Designing a nanobody against the RNA helicase DbpA

The starting design is a 122-residue nanobody that rests all three CDR loops against DbpA, an ATP-dependent 23S rRNA helicase from Gammaproteobacteria. Every structure and binding outcome here comes from prediction, not measurement.

Target sequence: MIALHTGTPLEWVRATPLAGKATGVVPAAMVTLRIDGGKTDKLRPGDIVGALTGDAGLPAAAIGKIDVFARRSYVAVARGKADAALARLREGKIKNRRFRIQRI

Starting nanobody: QVQLVESGGALVQPGGSLRLSCAASGFTYEDDVFRWYRQAPGKEREWVAGIVPSTGRTSYEDSVEGRFTISRDDARNTVYLQMNSLKPEDTAVYYCTKIRFDPDIGEVLEYWGQGTQVTVSS

Computed backbone of the complex, before any changes:
Amino acid sequence: MIALHTGTPLEWVRATPLAGKATGVVPAAMVTLRIDGGKTDKLRPGDIVGALTGDAGLPAAAIGKIDVFARRSYVAVARGKADAALARLREGKIKNRRFRIQRI
Amino acid sequence: QVQLVESGGALVQPGGSLRLSCAASGFTYEDDVFRWYRQAPGKEREWVAGIVPSTGRTSYEDSVEGRFTISRDDARNTVYLQMNSLKPEDTAVYYCTKIRFDPDIGEVLEYWGQGTQVTVSS
């Protein structure tokens, strides 16, 4: 409990709040969708971008990191757009195939 | 750097047609996605049309489907929006955008043109 210096001010510690500050940015503002498909399905990041932006125009700002691995892919999307993104990705819009998509 | 320049906006009567062009300069990947947006006075910008590079599929906002057609000419690095049966509600500044996935940073980049004004009025 005692932290460290003898004073008592945990104020900076809880003042963090900062907390509130920076966070709205990356982790709190984005959620990750997992696509059960990847390089072995010839899936490329452009296929994911096309499925999200071509059919209903999710703003590019709503799309964050995209990682494509051998059998799985991941795309970050803005929290407020996650349901729309899930729906589009599940509709067979990625390379005209249906992949299992999960929010994680 | 990449620049997008829209042209073709004009004043037309209801029922008329226009073709907008979006000339892209700079390097363009086969997988780059092009879209058109519009913004009417006092309203939020809205997506109008897009073309999906991997399949060539085009998609449209409901109110313009059947009237507008997006197309891409890769040899000229240009995207078009053919607008038919124009209505006063189509009055807006139209913007071309290009979306590119950058593999070095793992993220999506978006480029915007300056916009071209379309006015549909009797």

Numbering runs sequentially along each chain, not by an antibody scheme. CDR1 meets target T53, CDR2 lies over D47, G50, G54, D55 and N96, and CDR3 reaches P45, A60 and the strand around I66. Each candidate is built on the baseline, the best design so far, and compared with it.

1. Problem: Binder V52 rests on target G50 and G54, S59 hydrogen-bonds to G54 and D55, and V108 touches I63. Is V52K+S59K+V108W expected to enhance or reduce affinity? Solution: It is expected to reduce it greatly. No reliable bound arrangement emerges. Three larger side chains may crowd the interface, but none can be blamed individually.

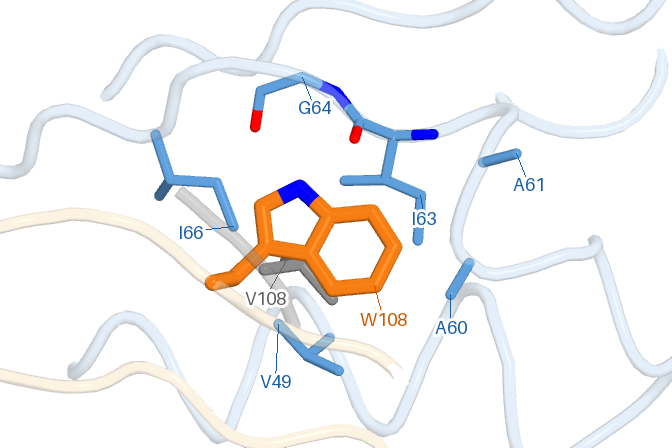
V108W is laid onto the baseline pose near target V49, A60 and I63, with the old side chain gray, the new one orange and target residues blue. Only one of the repeated predictions is pictured each time, with dashes for its possible hydrogen bonds; some don't hold up in repeat predictions, and the text doesn't count them.

2. Problem: Binder S59 hydrogen-bonds to target D55 and the G54 backbone. Does S59K alone show enhanced affinity over the baseline? Solution: No, predicted affinity is diminished. Lysine lies against D55 without either bond and comes close to target R88. Its length and the neighboring positive charge probably outweigh any attraction to the aspartate.

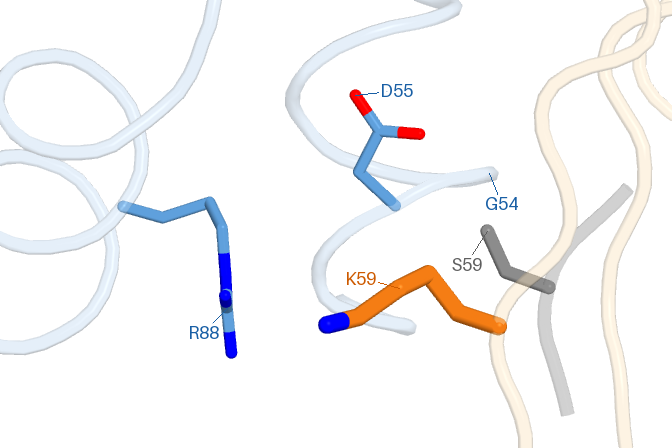
S59K is shown with target G54, D55 and R88.

3. Problem: Binder V52 touches target G50 and G54, R57 salt-bridges to D55 and bonds to N96, and F101 covers P45 and I66. Could V52I+R57K+F101Y boost binding? Solution: No, predicted binding stays level. In a shifted pose, Y101 hydrogen-bonds to the target I66 backbone, while I52 and K57 make no lasting contact. Gains and losses may cancel.

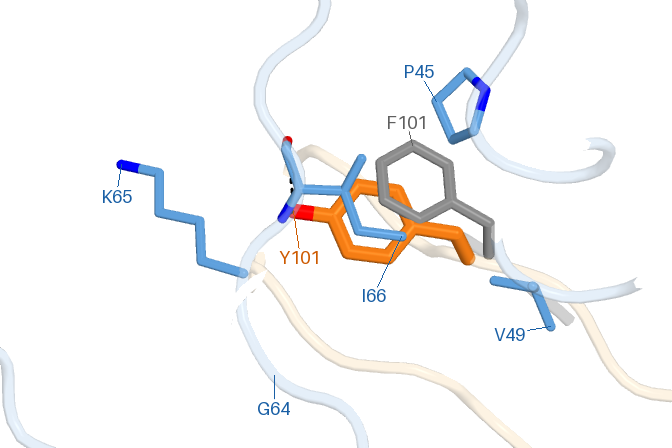
F101Y is shown with target P45, K65 and I66.

4. Problem: Binder E107 lies against target K65. Would E107K leave the nanobody binding any differently? Solution: No, essentially no differently in the prediction. Lysine only grazes target G64. Since reversing the charge is tolerated, the glutamate's attraction to K65 probably contributes little.

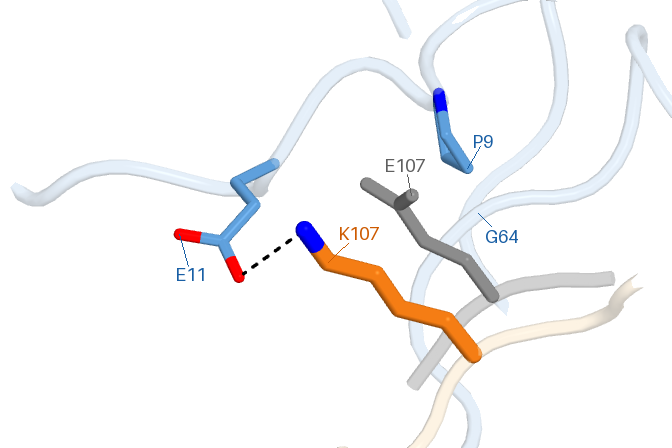
E107K appears near target P9, E11 and G64, with the old binder laid onto the new pose.

5. Problem: Binder S54 hydrogen-bonds to target D47. Does S54K raise, lower or preserve binding? Solution: It is predicted to preserve it. The pose shifts, and lysine forms a salt bridge with D47 but also approaches target R44 and K95. Repulsion from these basic neighbors may offset the new pairing.

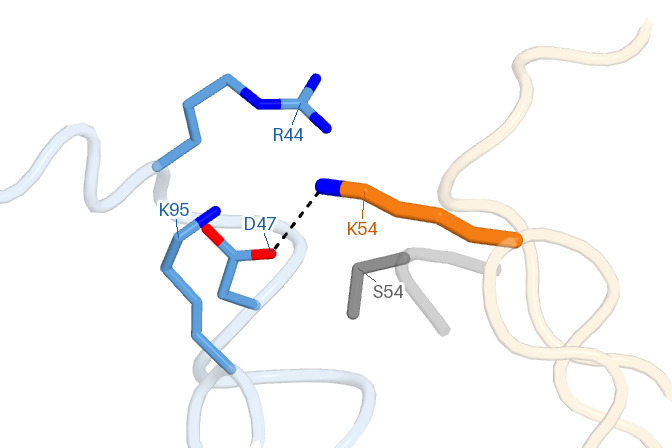
S54K is shown with target R44, D47 and K95.

6. Problem: Binder R35 touches target T53 and bonds to the L58 backbone, while S59 bonds to G54 and D55. Should we expect R35Y+S59H to enhance or reduce affinity? Solution: The expected reduction is large, and no dependable pose is found. Rigid rings may fit poorly where a flexible arginine and a small serine sit, though their effects cannot be separated.

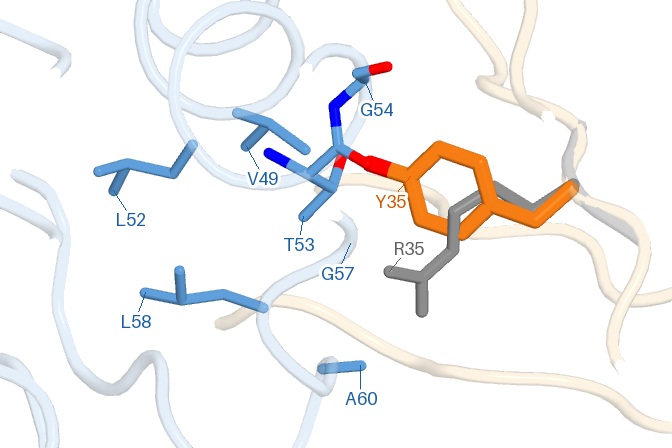
R35Y is laid onto the baseline pose near target T53, G54 and L58.

7. Problem: Binder T55 rests against target N96. Does the T55L candidate show enhanced affinity? Solution: No, computed affinity is comparable. The nanobody shifts and leucine meets target K95 instead, apparently trading one loop contact for another of similar worth.

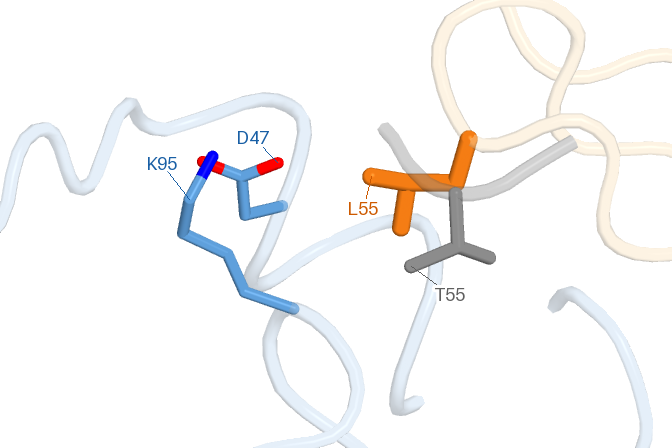
T55L appears near target D47 and K95, with the old binder laid onto the new pose.

8. Problem: Binder I99 sits against target T53 and A60. Could I99M boost binding? Solution: No, it reduces modelled binding. Methionine keeps both partners, while binder V33 gains target V49 and V52 loses G54. A branched side chain may fit better here, but the contacts do not clearly explain the decline.

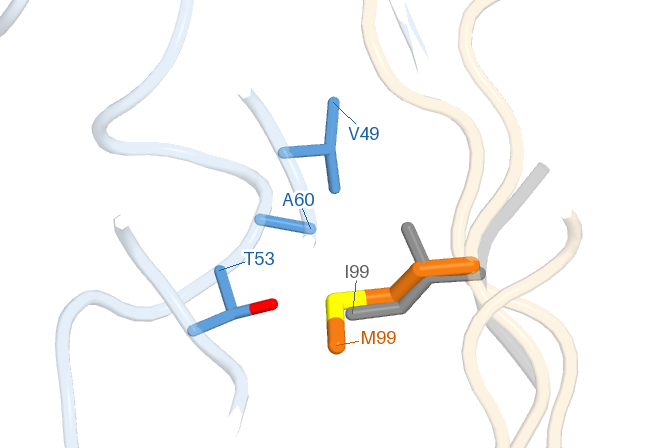
I99M is shown with target V49, T53 and A60.

9. Problem: Binder V33 just brushes target V49, G50 and T53. Would V33K make the nanobody bind any differently? Solution: Yes, more weakly, by prediction. Lysine only skims target G46, G50 and T53, and the shifted pose takes binder V52 off G50 and G54. This largely nonpolar helix face probably offers a charge little compensation for leaving water.

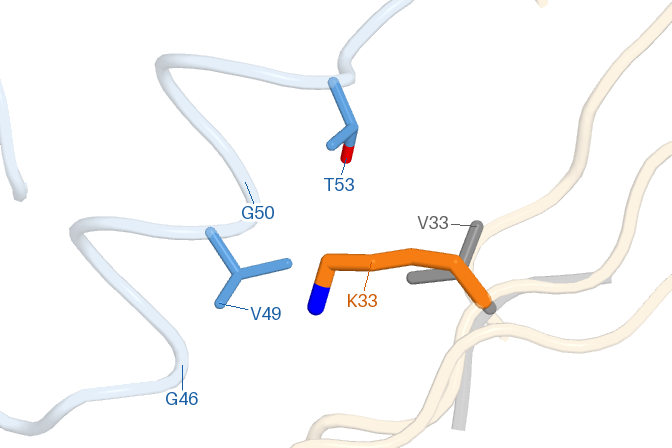
V33K appears near target G46, V49, G50 and T53, with the old binder laid onto the new pose.

10. Problem: Binder F101 covers target P45 and I66, and E107 touches K65. Does F101I+E107S raise, lower or preserve binding? Solution: It lowers predicted binding. The pose moves, isoleucine reaches target P45 and V49 but not I66, and serine scarcely meets G64. Given the earlier tolerance at binder position 107, losing the ring is the likelier cause, though it is not isolated.

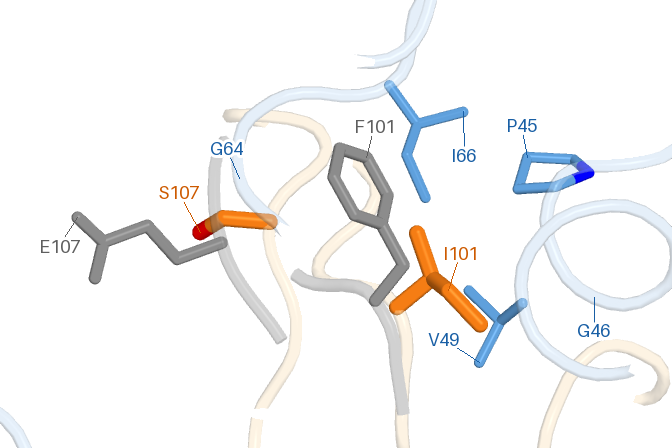
F101I+E107S appears near target P45, V49, G64 and I66, with the old binder laid onto the new pose.

11. Problem: Binder Y29 has no consistent target contact, and E107 lies against target K65. Is Y29S+E107R expected to enhance or reduce affinity? Solution: It is expected to enhance it, and this candidate becomes the baseline. S29 still has no steady partner, and R107 merely brushes target G64 and K65. The pose shifts, bringing binder V33 onto target V49 and breaking the bond from S59 to D55. These contacts leave the gain largely unexplained, and neither replacement can claim it alone.

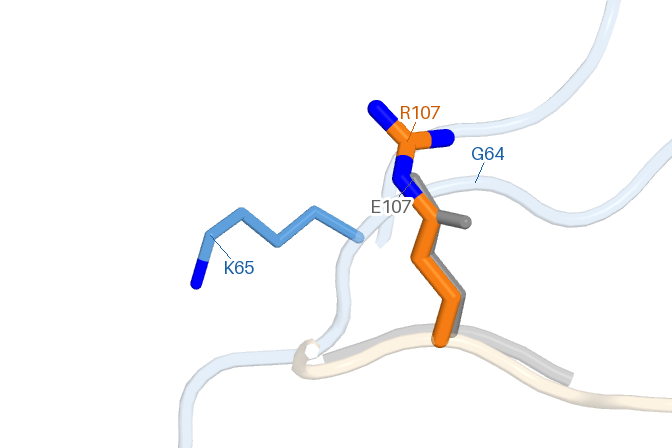
E107R appears near target G64 and K65, with the old binder laid onto the new pose.

12. Problem: Binder F101 still rests on target P45 and I66. Does F101Y show enhanced affinity over the new baseline? Solution: Yes, predicted affinity is enhanced, and the replacement is carried forward. Tyrosine keeps both contacts, adds target K65 and hydrogen-bonds to the I66 backbone, while binder G106 switches its backbone bond from I66 to K65. The hydroxyl plausibly ties the ring to the strand edge. In candidate 3, the accompanying replacements or the different baseline may mask this benefit.

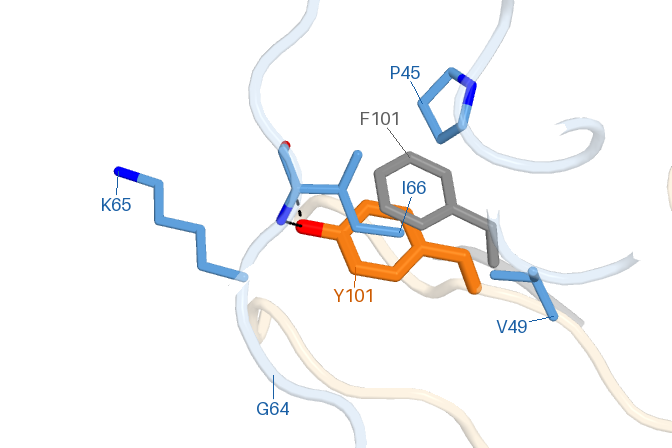
F101Y is shown with target P45, V49, K65 and I66.

13. Problem: Binder E110 touches target A60. Could E110Y boost binding? Solution: No, it is predicted to reduce binding. Tyrosine still meets A60, but the pose changes. Binder R35 gains hydrogen bonds, while D31, V33 and W47 lose their packing against target G46, V49 and A56, respectively. The ring seems to disturb the wider fit without finding a new partner.

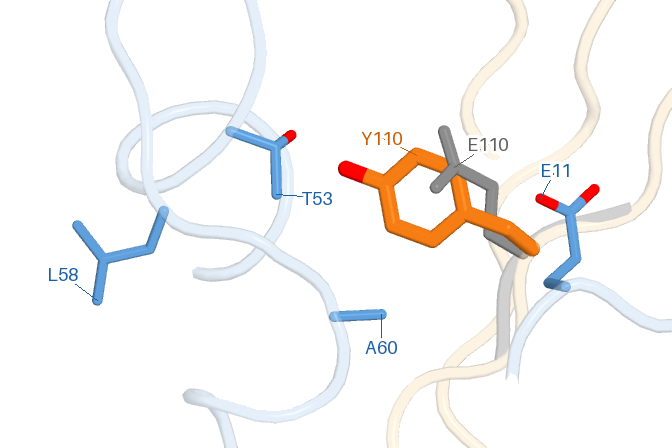
E110Y appears near target T53, L58 and A60, with the old binder laid onto the new pose.

14. Problem: Binder V33 now touches target V49, R57 bonds to the G50 backbone beside positively charged K93, and I99 meets T53. Would V33I+R57S+I99L change binding? Solution: Yes, the candidate is predicted to bind more strongly and becomes the baseline. I33 spans target G46, V49 and G50, L99 covers V49 and T53, and S57 hydrogen-bonds to N96. In the shifted pose, binder R35 gains bonds to target G50 and T53. Fuller nonpolar coverage of the helix and less repulsion from K93 may both help, but the credit belongs to the set.

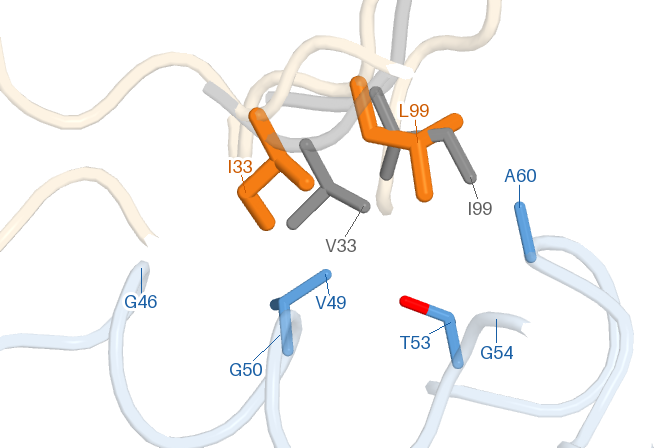
V33I+I99L is shown with target G46, V49, G50 and T53.

15. Problem: Binder R35 hydrogen-bonds to target G50 and T53, while Y101 contacts P45, K65 and I66. Does R35H+Y101I raise, lower or preserve binding? Solution: It lowers computed binding. As the pose shifts, histidine keeps a bond to T53 but loses the backbone bonds, and isoleucine touches target P45 and V49 without reaching the strand. Both side chains may be too short for these jobs.

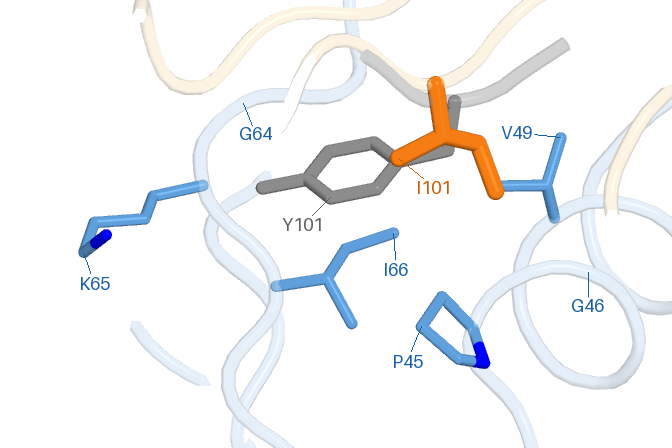
Y101I is shown with target P45, V49, K65 and I66.

16. Problem: Binder D31 lies against target R44 and bonds to the G46 backbone. Does D31H show enhanced affinity? Solution: No, modelled affinity is diminished. Histidine hydrogen-bonds to R44 but gives up G46, and the altered pose costs binder R35 its bonds to target G50 and T53. The small carboxylate probably suits the start of the helix, where backbone amides are free to donate bonds.

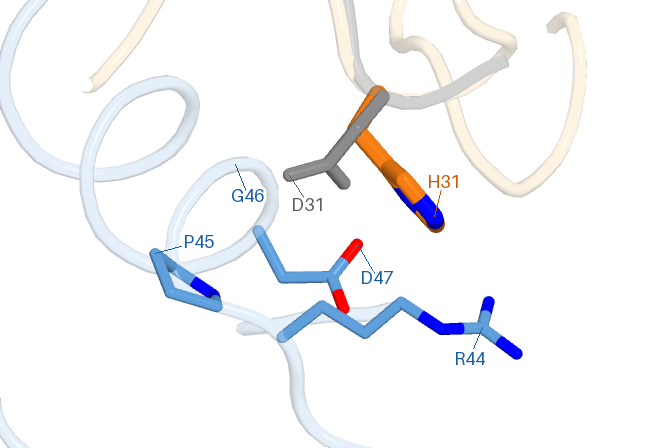
D31H is shown with target R44, P45, G46 and D47.

17. Problem: Binder Y101 bonds to the target I66 backbone, and R107 grazes M30, A61, I63 and G64. Could Y101F+R107Q boost binding? Solution: No, predicted binding falls. Phenylalanine keeps the packing without the hydrogen bond, glutamine only brushes target I63, and binder R35 loses its helix bonds as the pose moves. A cost for removing the hydroxyl agrees with candidate 12, although R107Q may contribute.

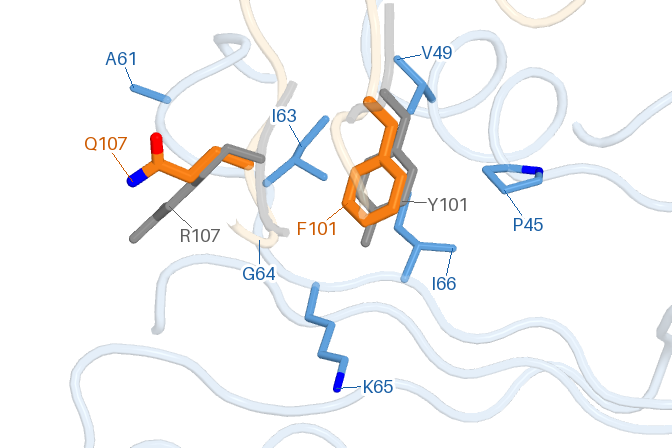
Y101F+R107Q is shown with target P45, I63, K65 and I66.

The best design is candidate 14, which carries Y29S+V33I+R57S+I99L+F101Y+E107R. It is predicted to bind far better than the start, with a confidently modelled interface.

Final nanobody: QVQLVESGGALVQPGGSLRLSCAASGFTSEDDIFRWYRQAPGKEREWVAGIVPSTGSTSYEDSVEGRFTISRDDARNTVYLQMNSLKPEDTAVYYCTKLRYDPDIGRVLEYWGQGTQVTVSS

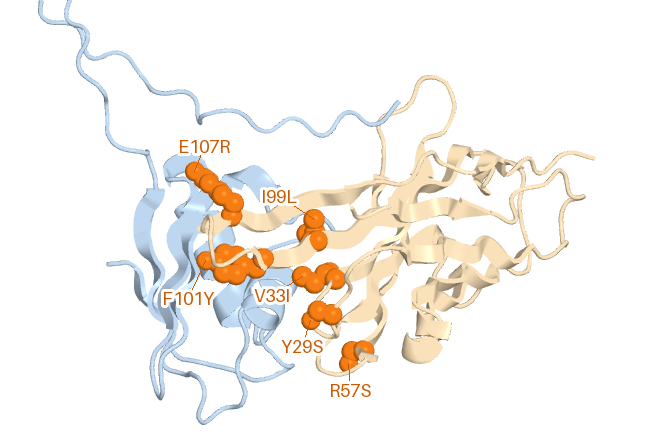
The final complex shows the target in pale blue and the binder in pale orange, with side chains that differ from the start as orange spheres.

What, then, does this target want? Along its helix from G46 to T53, the predictions favor branched nonpolar side chains, binder I33 and L99, flanked by D31 and R35, which hydrogen-bond to the target backbone. Between target P45 and the strand at K65 and I66, they favor tyrosine at binder position 101, the only replacement shown to help on its own, supported by a backbone bond from G106 and nonpolar packing from V108. At the rim, binder E30 pairs with target R44, and small polar S54 and S57 reach D47 and N96. Binder positions 54, 55 and 107 tolerate some variation.

The predictions disfavor lysine at binder positions 33 and 59, histidine at 31, methionine at 99 and tyrosine at 110, as well as the combinations that remove R35 or the ring at 101. They give no reward for adding lysine beside target D47 or D55, probably because each of these acids has basic neighbors.